# Mutating an antibody Fv against Mpal_1084

The target is the UPF0212 protein Mpal_1084 from Methanosphaerula palustris.

Target sequence: MPDYMVTLESAWIIKDVKTMDDAISIAIGEAGKRLNPAAKYVEIETGMMVCPLCNKALNCAVVVANTALVGLTLQMKVFRAESEEHAVRIAKSVIGKALRDVPLNVQDVQEL

Starting Fv, numbered sequentially along each chain: VH: QITLKESGPTLVKPTQTLTLTCTVSGFPLILLNVHWIRQPPGKALEWLGVIKKSGEKYYNAAFMSRLTITKDNSKNQVVLTMNNMDPVDTATYYCARLPNLFHKETYWGQGTLVTVSS VL: DIQMTQSPSSLSASVGDRVTITCKASQDVRVFLAWYQQKPGKAPKLLIYDSYKLQTGVPDRFSGSGYGTDFTFTISSLQPEDIATYFCQQTLDNKRTFGQGTKLEIK

Predicted structure:
């Protein structure tokens, strides 16, 4: 059975923060903490956002009124899955259980 | 473009603590996993440990009792501390960015030779 | 920790020869194996990642294969500039352990 790389996007709400750098730091730290011990095969990166009104690319965070929306991309190695669909279910289950209230969406699935 | 540079003492006496600093330029440290690797003269590469962007740390089991890796994201610096140095620890020490699932580009510091002798 | 064992420890070959180096992992690392070239006085350079994928800018005379525990690195036609020490590295997990290296010399 093949191995897969599943890419999820995740949305993080960070309160009481004034700068993008602080918001990103908090989000990455929290993601790493919650994904442990599952984090062994998960890599965390900053996501890319596009403003829907002006179509400008935004870096991974926006701060408004001391509250930030941070996008993180989570890439997971999934071993011995029956299909791409099965690999996605495994990744969403493992990451969703660890992150519980963090919204997740599938961005990509690639066979390794 | 990402650059990494090791700095610290080049001579250490046995039993002393080694402290090396890796300074990252051209990219935010908060977004990097930074590895430490050493190489005794004429010998194999030895992977020592990593500090992940999240702050999580992993160490080679052979060194974990005397090895600490820390970082300061505001200074773009990663610090290696190794206690109770011995002449066998004489090596070139590197900090590096190694390939991961997202990024396959590698960046190594130039390395710094640390000699342990009385 | 996952141990990586390379064979041979040293090798001497002529320009134009096919060169083969092997690497064995102490446990299943799937496809996650990298090969590095290190010339004297320099930091290692990544040649191959994920067992068989060639890094950008690396000549196609270099190749890799293998899966699981047994891996092979090949130089199809040895060139004078290929004098170096070659290392495998497992990339399955966070503990990126290296093989002990293979020193390649040209006759």
């Amino acid at each position: 059975m093949p191995d897969y790389m599943v890419t999820l996007e995740s949305a993080w709400i960070i309160k009481d923060v004034k700068t993008m750098d602080d918001a990103i730091s908090i989000a990455i730290g929290e993601a790493g903490k919650r994904l442990n011990p599952a984090a062994k095969y998960v890599e965390i990166e900053t996501g890319m956002m596009v403003c829907p009104l002006c179509n400008k690319a935004l870096n991974c965070a926006v701060v408004v009124a001391n509250t930030a929306l941070v996008g993180l991309t989570l890439q997971m190695k999934v071993f011995r899955a029956e299909s791409e669909e099965h690999a996605v279910r495994i990744a969403k289950s493992v990451i969703g259980k660890a992150l519980r209230d963090v919204p997740l969406n599938v961005q990509d699935v690639q066979e390794l | 473009q990402i650059t990494l540079k090791e700095s610290g003492p080049t001579l250490v006496k046995p039993t002393q603590t080694l402290t090396l600093t890796c300074t990252v330029s051209g990219f935010p440290l908060i977004l990097l996993n930074v590895h430490w690797i050493r190489q005794p003269p004429g010998k194999a590469l030895e992977w020592l440990g990593v500090i992940k962007k999240s702050g999580e740390k992993y160490y080679n089991a052979a060194f974990m009792s005397r090895l600490t890796i820390t970082k300061d994201n505001s200074k773009n610096q990663v610090v290696l501390t190794m206690n109770n140095m011995d002449p066998v620890d004489t090596a070139t020490y590197y900090c590096a960015r190694l390939p991961n699932l997202f990024h396959k580009e590698t960046y190594w510091g130039q390395g710094t030779l640390v000699t342990v002798s009385s | 920790d996952i141990q990586m064992t390379q064979s041979p420890s040293s090798l001497s070959a002529s320009v134009g020869d096919r060169v083969t180096i092997t690497c064995k992992a102490s446990q299943d690392v799937r496809v996650f194996l990298a090969w590095y070239q290190q010339k004297p006085g320099k930091a290692p350079k990544l040649l191959i990642y994920d067992s068989y994928k060639l890094q950008t800018g690396v000549p196609d005379r270099f190749s890799g294969s293998g899966y699981g525990t047994d891996f092979t690195f090949t130089i199809s036609s040895l060139q004078p500039e290929d004098i170096a020490t070659y290392f495998c590295q497992q990339t399955l997990d966070n503990k990126r352990t290296f093989g002990q290296g293979t020193k390649l010399e040209i006759k």

All structures and binding outcomes here are computed rather than measured.

## The CDR3 loops

Can you tell me if VH N100->D compromises binding?

Prediction: Yes, slightly. In CDR-H3, VH N100 rests against target E43. Aspartate is similar in size but puts a negative charge beside that glutamate, so repulsion is the likely cost. VL F32 also loses contact with target F79. The starting Fv remains the working design.

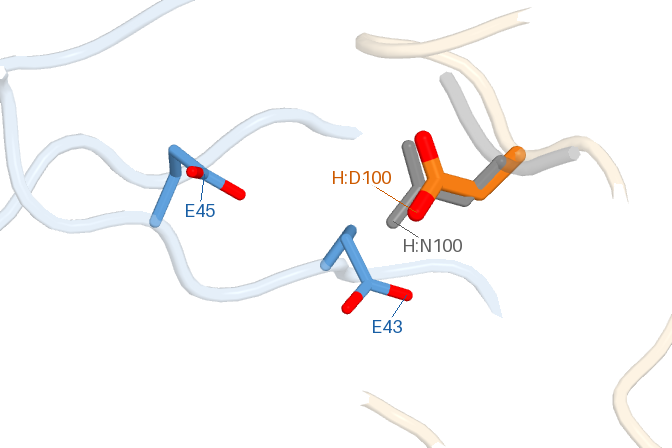
VH N100->D, with the old side chain in gray, the new one in orange, and target E43 and E45 in blue. Dashes in these pictures mark polar contacts in a single prediction; the text goes by what most predictions agree on, which may be fewer bonds.

Can VL L92->F be regarded as beneficial for engaging the target?

Prediction: No, it is detrimental, and leucine stays. Either side chain at this CDR-L3 position lies against target Y41 and F79, while the backbone hydrogen-bonds to target K77. VH gains contacts with target D21 and E43, but VL F32 loses target F79. The larger ring may crowd the packing there.

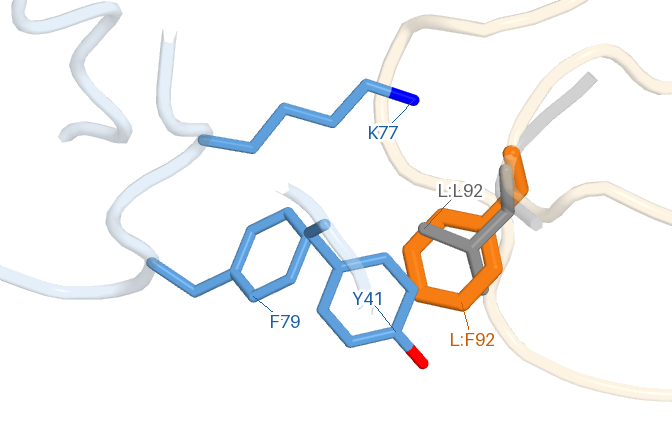
VL L92->F beside target Y41, K77 and F79.

## The target's helical surface and the region around its K40

Does VH I30->F make this Fv a better binder?

Prediction: Yes, it does. In CDR-H1, VH I30 touches only target S25, whereas phenylalanine spans target D21, I24 and S25. The broad ring probably helps by covering more of the helix, including the nonpolar side chain of target I24. The mutation joins the working design.

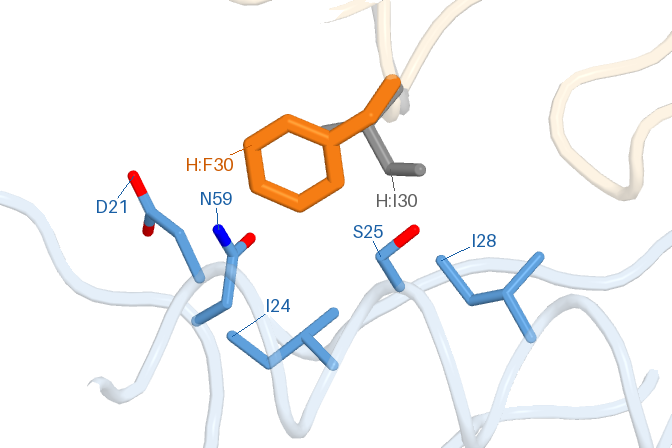
VH I30->F with target D21, I24, S25 and I28.

Does VL N94->P compromise binding?

Prediction: Yes, binding is compromised. VL N94 in CDR-L3 has no stable target contact. Proline reaches target K40, VL D93 forms a salt bridge to that lysine, and VH N100 hydrogen-bonds to target E43. However, CDR-H2 loses contacts with target I28 and G32, and VH F102 loses its backbone hydrogen bond to target Q75. Proline's rigid backbone may shift how the Fv sits. Asparagine stays.

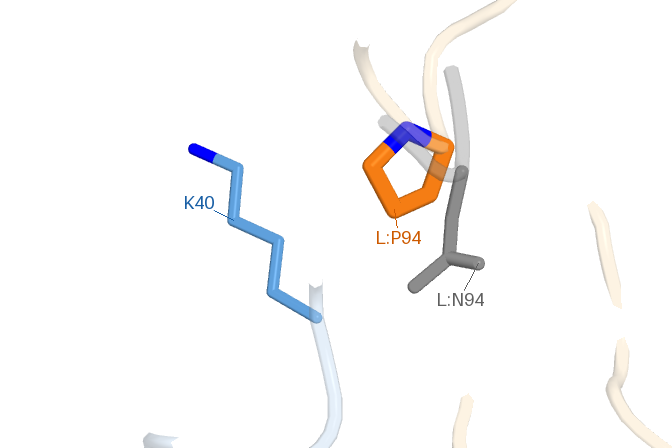
VL N94->P near target K40.

Can VH S54->V be considered beneficial for binding?

Prediction: No, it is inconsequential. In CDR-H2, VH S54 touches target I28, and valine adds target G32. Meanwhile VH E56 loses that glycine and VL L92 loses target F79, so gains and losses may cancel. Serine stays.

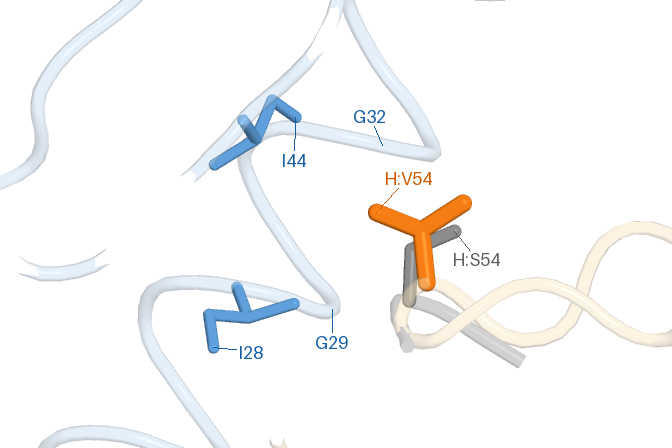
VH S54->V with target I28, G29, G32 and I44.

Does VL K95->R make the Fv a better binder?

Prediction: Yes, a slightly better one. Neither residue at this CDR-L3 position holds a lasting contact with the target. Neighboring VL N94 now touches target K40, but the contacts do not clearly explain the gain. Arginine is carried forward.

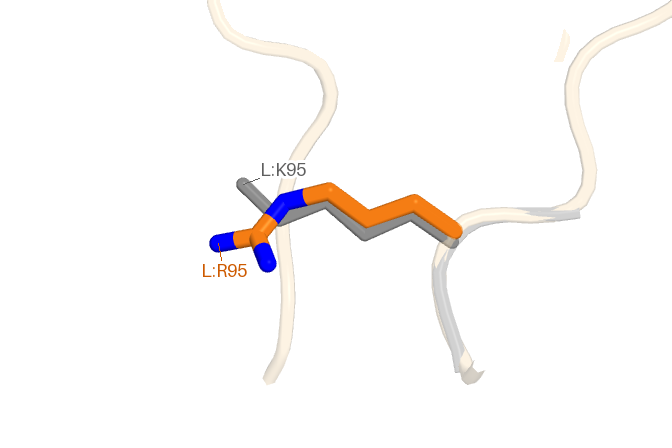
VL K95->R, with no target residue close enough to be drawn.

## The target's strands and their surroundings

Do VH K52->E, E56->L and L101->G together compromise binding?

Prediction: They don't; they strengthen it slightly. In CDR-H2, VH K52 gives up a salt bridge to target E43, and its replacement finds no stable partner. VH L56 touches target G32 and N36, where the working design's glutamate reaches only G32, and VH Y58 gains a hydrogen bond to target N36. In CDR-H3, VH L101 lies against target M5, E43, Q75 and K77, while glycine only grazes E43 and Q75. Other polar links to target E43 and Q75 also disappear.

Better packing on the helix may outweigh these losses, but this variant cannot credit any one mutation. All three enter the working design.

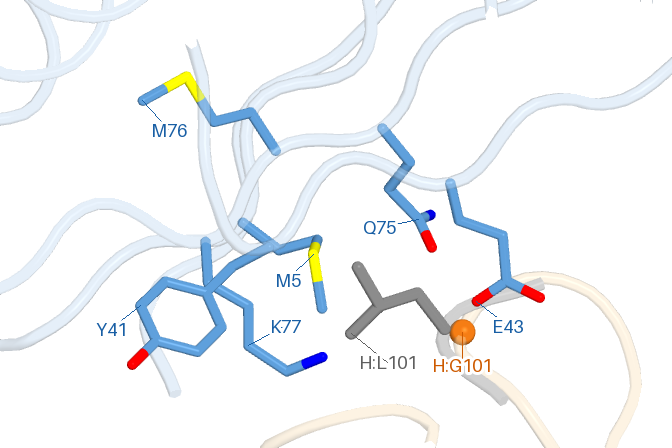
VH L101->G with target M5, E43, Q75 and K77.

Can VH F102->Q be regarded as beneficial for engaging the target?

Prediction: No, it makes little difference. The CDR-H3 ring covers target E43, E45, T73 and Q75, and glutamine trades that packing for a hydrogen bond to target Q110. VH N33 and K53 also regain polar links to target E43, which may compensate on this largely polar surface. Phenylalanine stays.

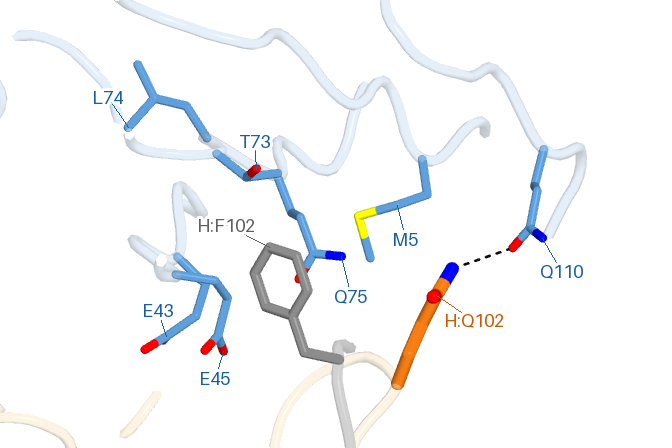
VH F102->Q with target E43, E45, T73, Q75 and Q110.

Does combining VH S54->T with VL R30->Y and L92->F make a better binder?

Prediction: No, a worse one. VH position 54 shifts from target I28 to G32. In CDR-L1, VL Y30 keeps target F79 but loses arginine's salt bridge to target D3 and its contact with the like-charged target R80. VL F92 keeps target Y41 and F79 but loses the backbone hydrogen bond to target K77. VH L56 and Y58 also release the helix, although VH gains some contacts on the strands.

VL L92->F is unfavorable alone and probably contributes, but the individual costs are not separated. None of these mutations is kept.

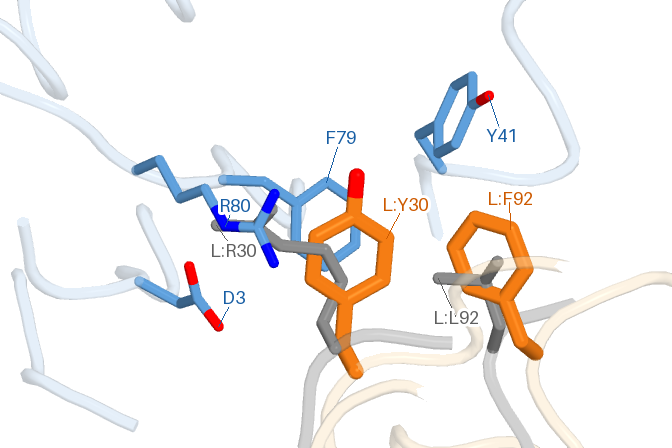
VL R30->Y and L92->F with target D3, Y41, F79 and R80.

Can you tell me if VH F30->I, N100->D and G101->L together compromise binding?

Prediction: Yes, they do. VH I30 keeps target I24 and S25 but loses D21, and VH D100 brings a negative charge close to target E43 and E45. VH L101 restores packing against target M5, E43, Q75 and K77, while VH L56 and Y58 lose target N36. The earlier single mutations suggest that losing the ring and adding the acid both hurt. The working design is unchanged.

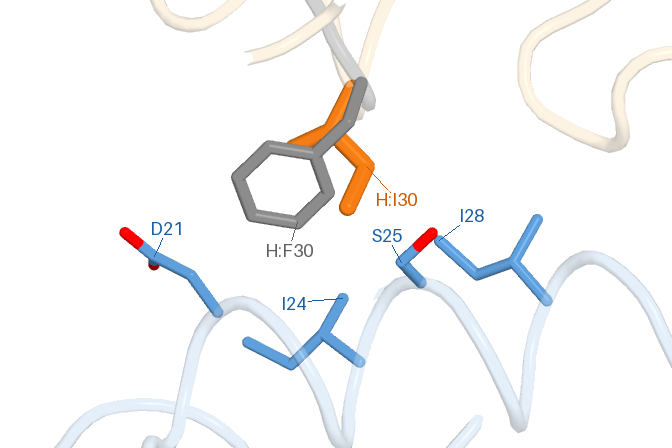
VH F30->I with target D21, I24, S25 and I28.

## CDR-H3 at the target's glutamates

Can VH N100->H be considered beneficial for binding?

Prediction: No, it is inconsequential. Histidine keeps asparagine's contact with target E43 and adds a hydrogen bond to target E45. However, VH F102 trades target E43, E45 and T73 for M5 and Q110, possibly offsetting that bond. Unlike aspartate, histidine adds no negative charge, which may be why it is tolerated. Asparagine stays.

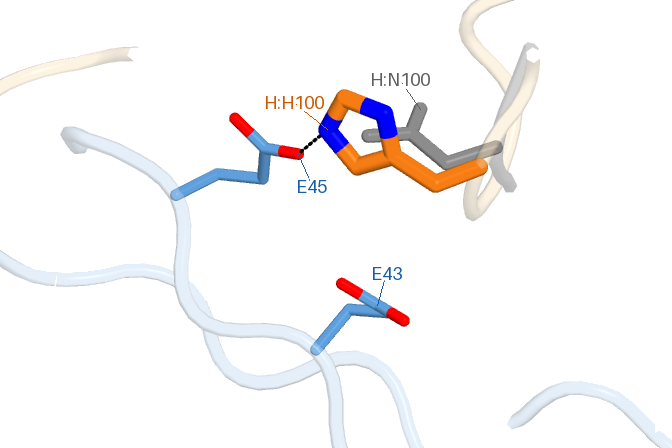
VH N100->H beside target E43 and E45.

Does VH G101->L alone make the Fv a better binder?

Prediction: No, it is about the same. Where glycine hardly meets the target, leucine covers target M5, E43, Q75 and K77 and adds a backbone hydrogen bond to E43. Lost polar links to target N36, E45 and R80 may balance this. Glycine stays, though the result suggests that the earlier slight gain owes more to VH K52->E, E56->L or both.

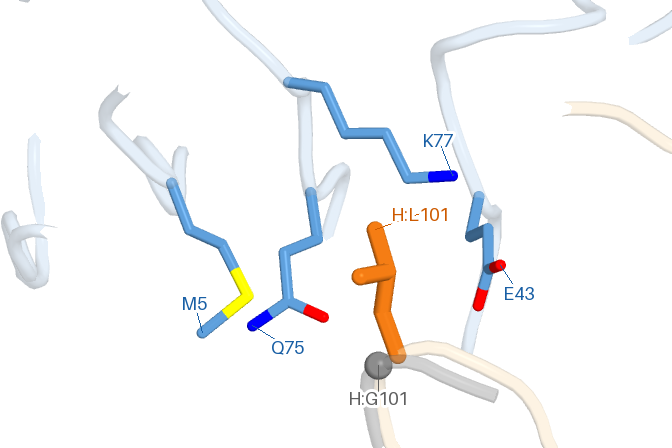
VH G101->L with target M5, E43, Q75 and K77.

Does VH H103->R compromise binding?

Prediction: No, binding is essentially unchanged. VH H103 hydrogen-bonds to target E45, while arginine only brushes it despite the complementary charge. VH F102 regains its backbone hydrogen bond to target Q75, perhaps making up the difference. Histidine stays.

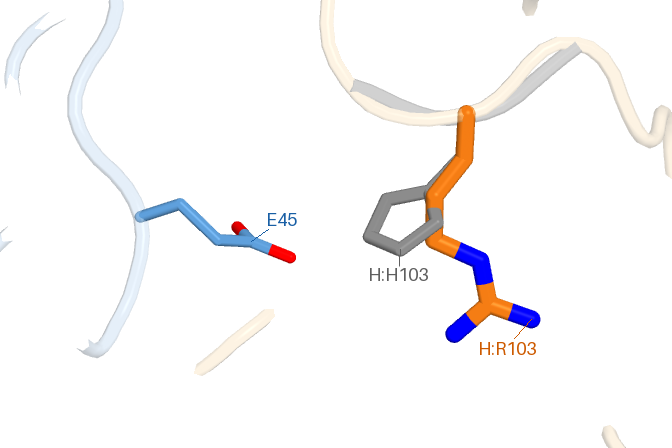
VH H103->R near target E45.

## CDR-L3 at the target's aromatic patch

Can VL L92->F, alone in the current working design, be regarded as beneficial?

Prediction: No, it is detrimental. Phenylalanine preserves leucine's contacts with target Y41 and F79 and the backbone hydrogen bond to target K77. VH regains polar links to target E43 but loses one to N36. As in the earlier single mutation, VL F32 loses target F79, again suggesting crowding. Leucine stays.

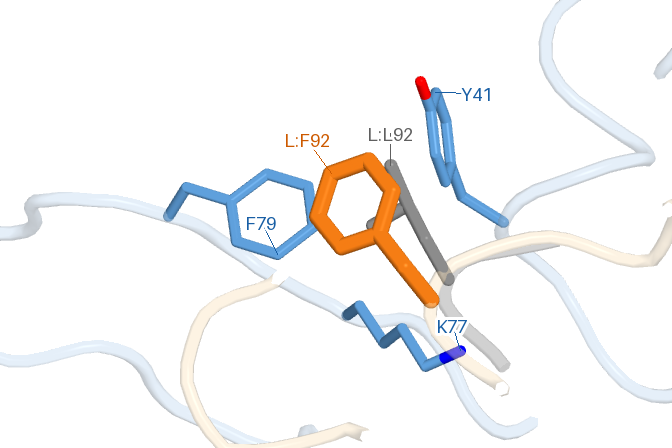
VL L92->F with target Y41, K77 and F79.

## The whole interface

The best design carries VH I30->F, K52->E, E56->L and L101->G, plus VL K95->R. It is predicted to bind far better than the starting Fv, and its interface is modelled with confidence.

Final Fv: VH: QITLKESGPTLVKPTQTLTLTCTVSGFPLFLLNVHWIRQPPGKALEWLGVIEKSGLKYYNAAFMSRLTITKDNSKNQVVLTMNNMDPVDTATYYCARLPNGFHKETYWGQGTLVTVSS VL: DIQMTQSPSSLSASVGDRVTITCKASQDVRVFLAWYQQKPGKAPKLLIYDSYKLQTGVPDRFSGSGYGTDFTFTISSLQPEDIATYFCQQTLDNRRTFGQGTKLEIK

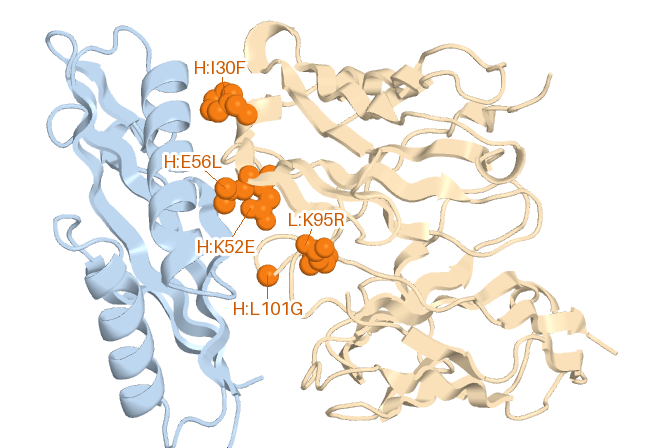
The final complex, with the target in pale blue, the binder in pale orange, and side chains that differ from the start as orange spheres.

On the target's helical surface, the predictions favor an aromatic ring over isoleucine at VH 30, covering target D21, I24 and S25. Leucine at VH 56, against target G32 and N36, is supported only as part of a combination.

At target E43 and E45, they favor a polar, nonacidic side chain at VH 100, such as asparagine or histidine. VH K53 supplies a salt bridge to target E45, though no variant tests it. VH 101 to 103 each tolerate a quite different side chain, and extra contacts there need not improve predicted binding.

In VL, the predictions favor leucine at 92, sharing target F79 with the ring of VL F32. VL D28 and R30 provide complementary charges for target R80 and D3, although neither is tested alone. The changes to avoid, by these predictions, are aspartate at VH 100, phenylalanine at VL 92 and proline at VL 94.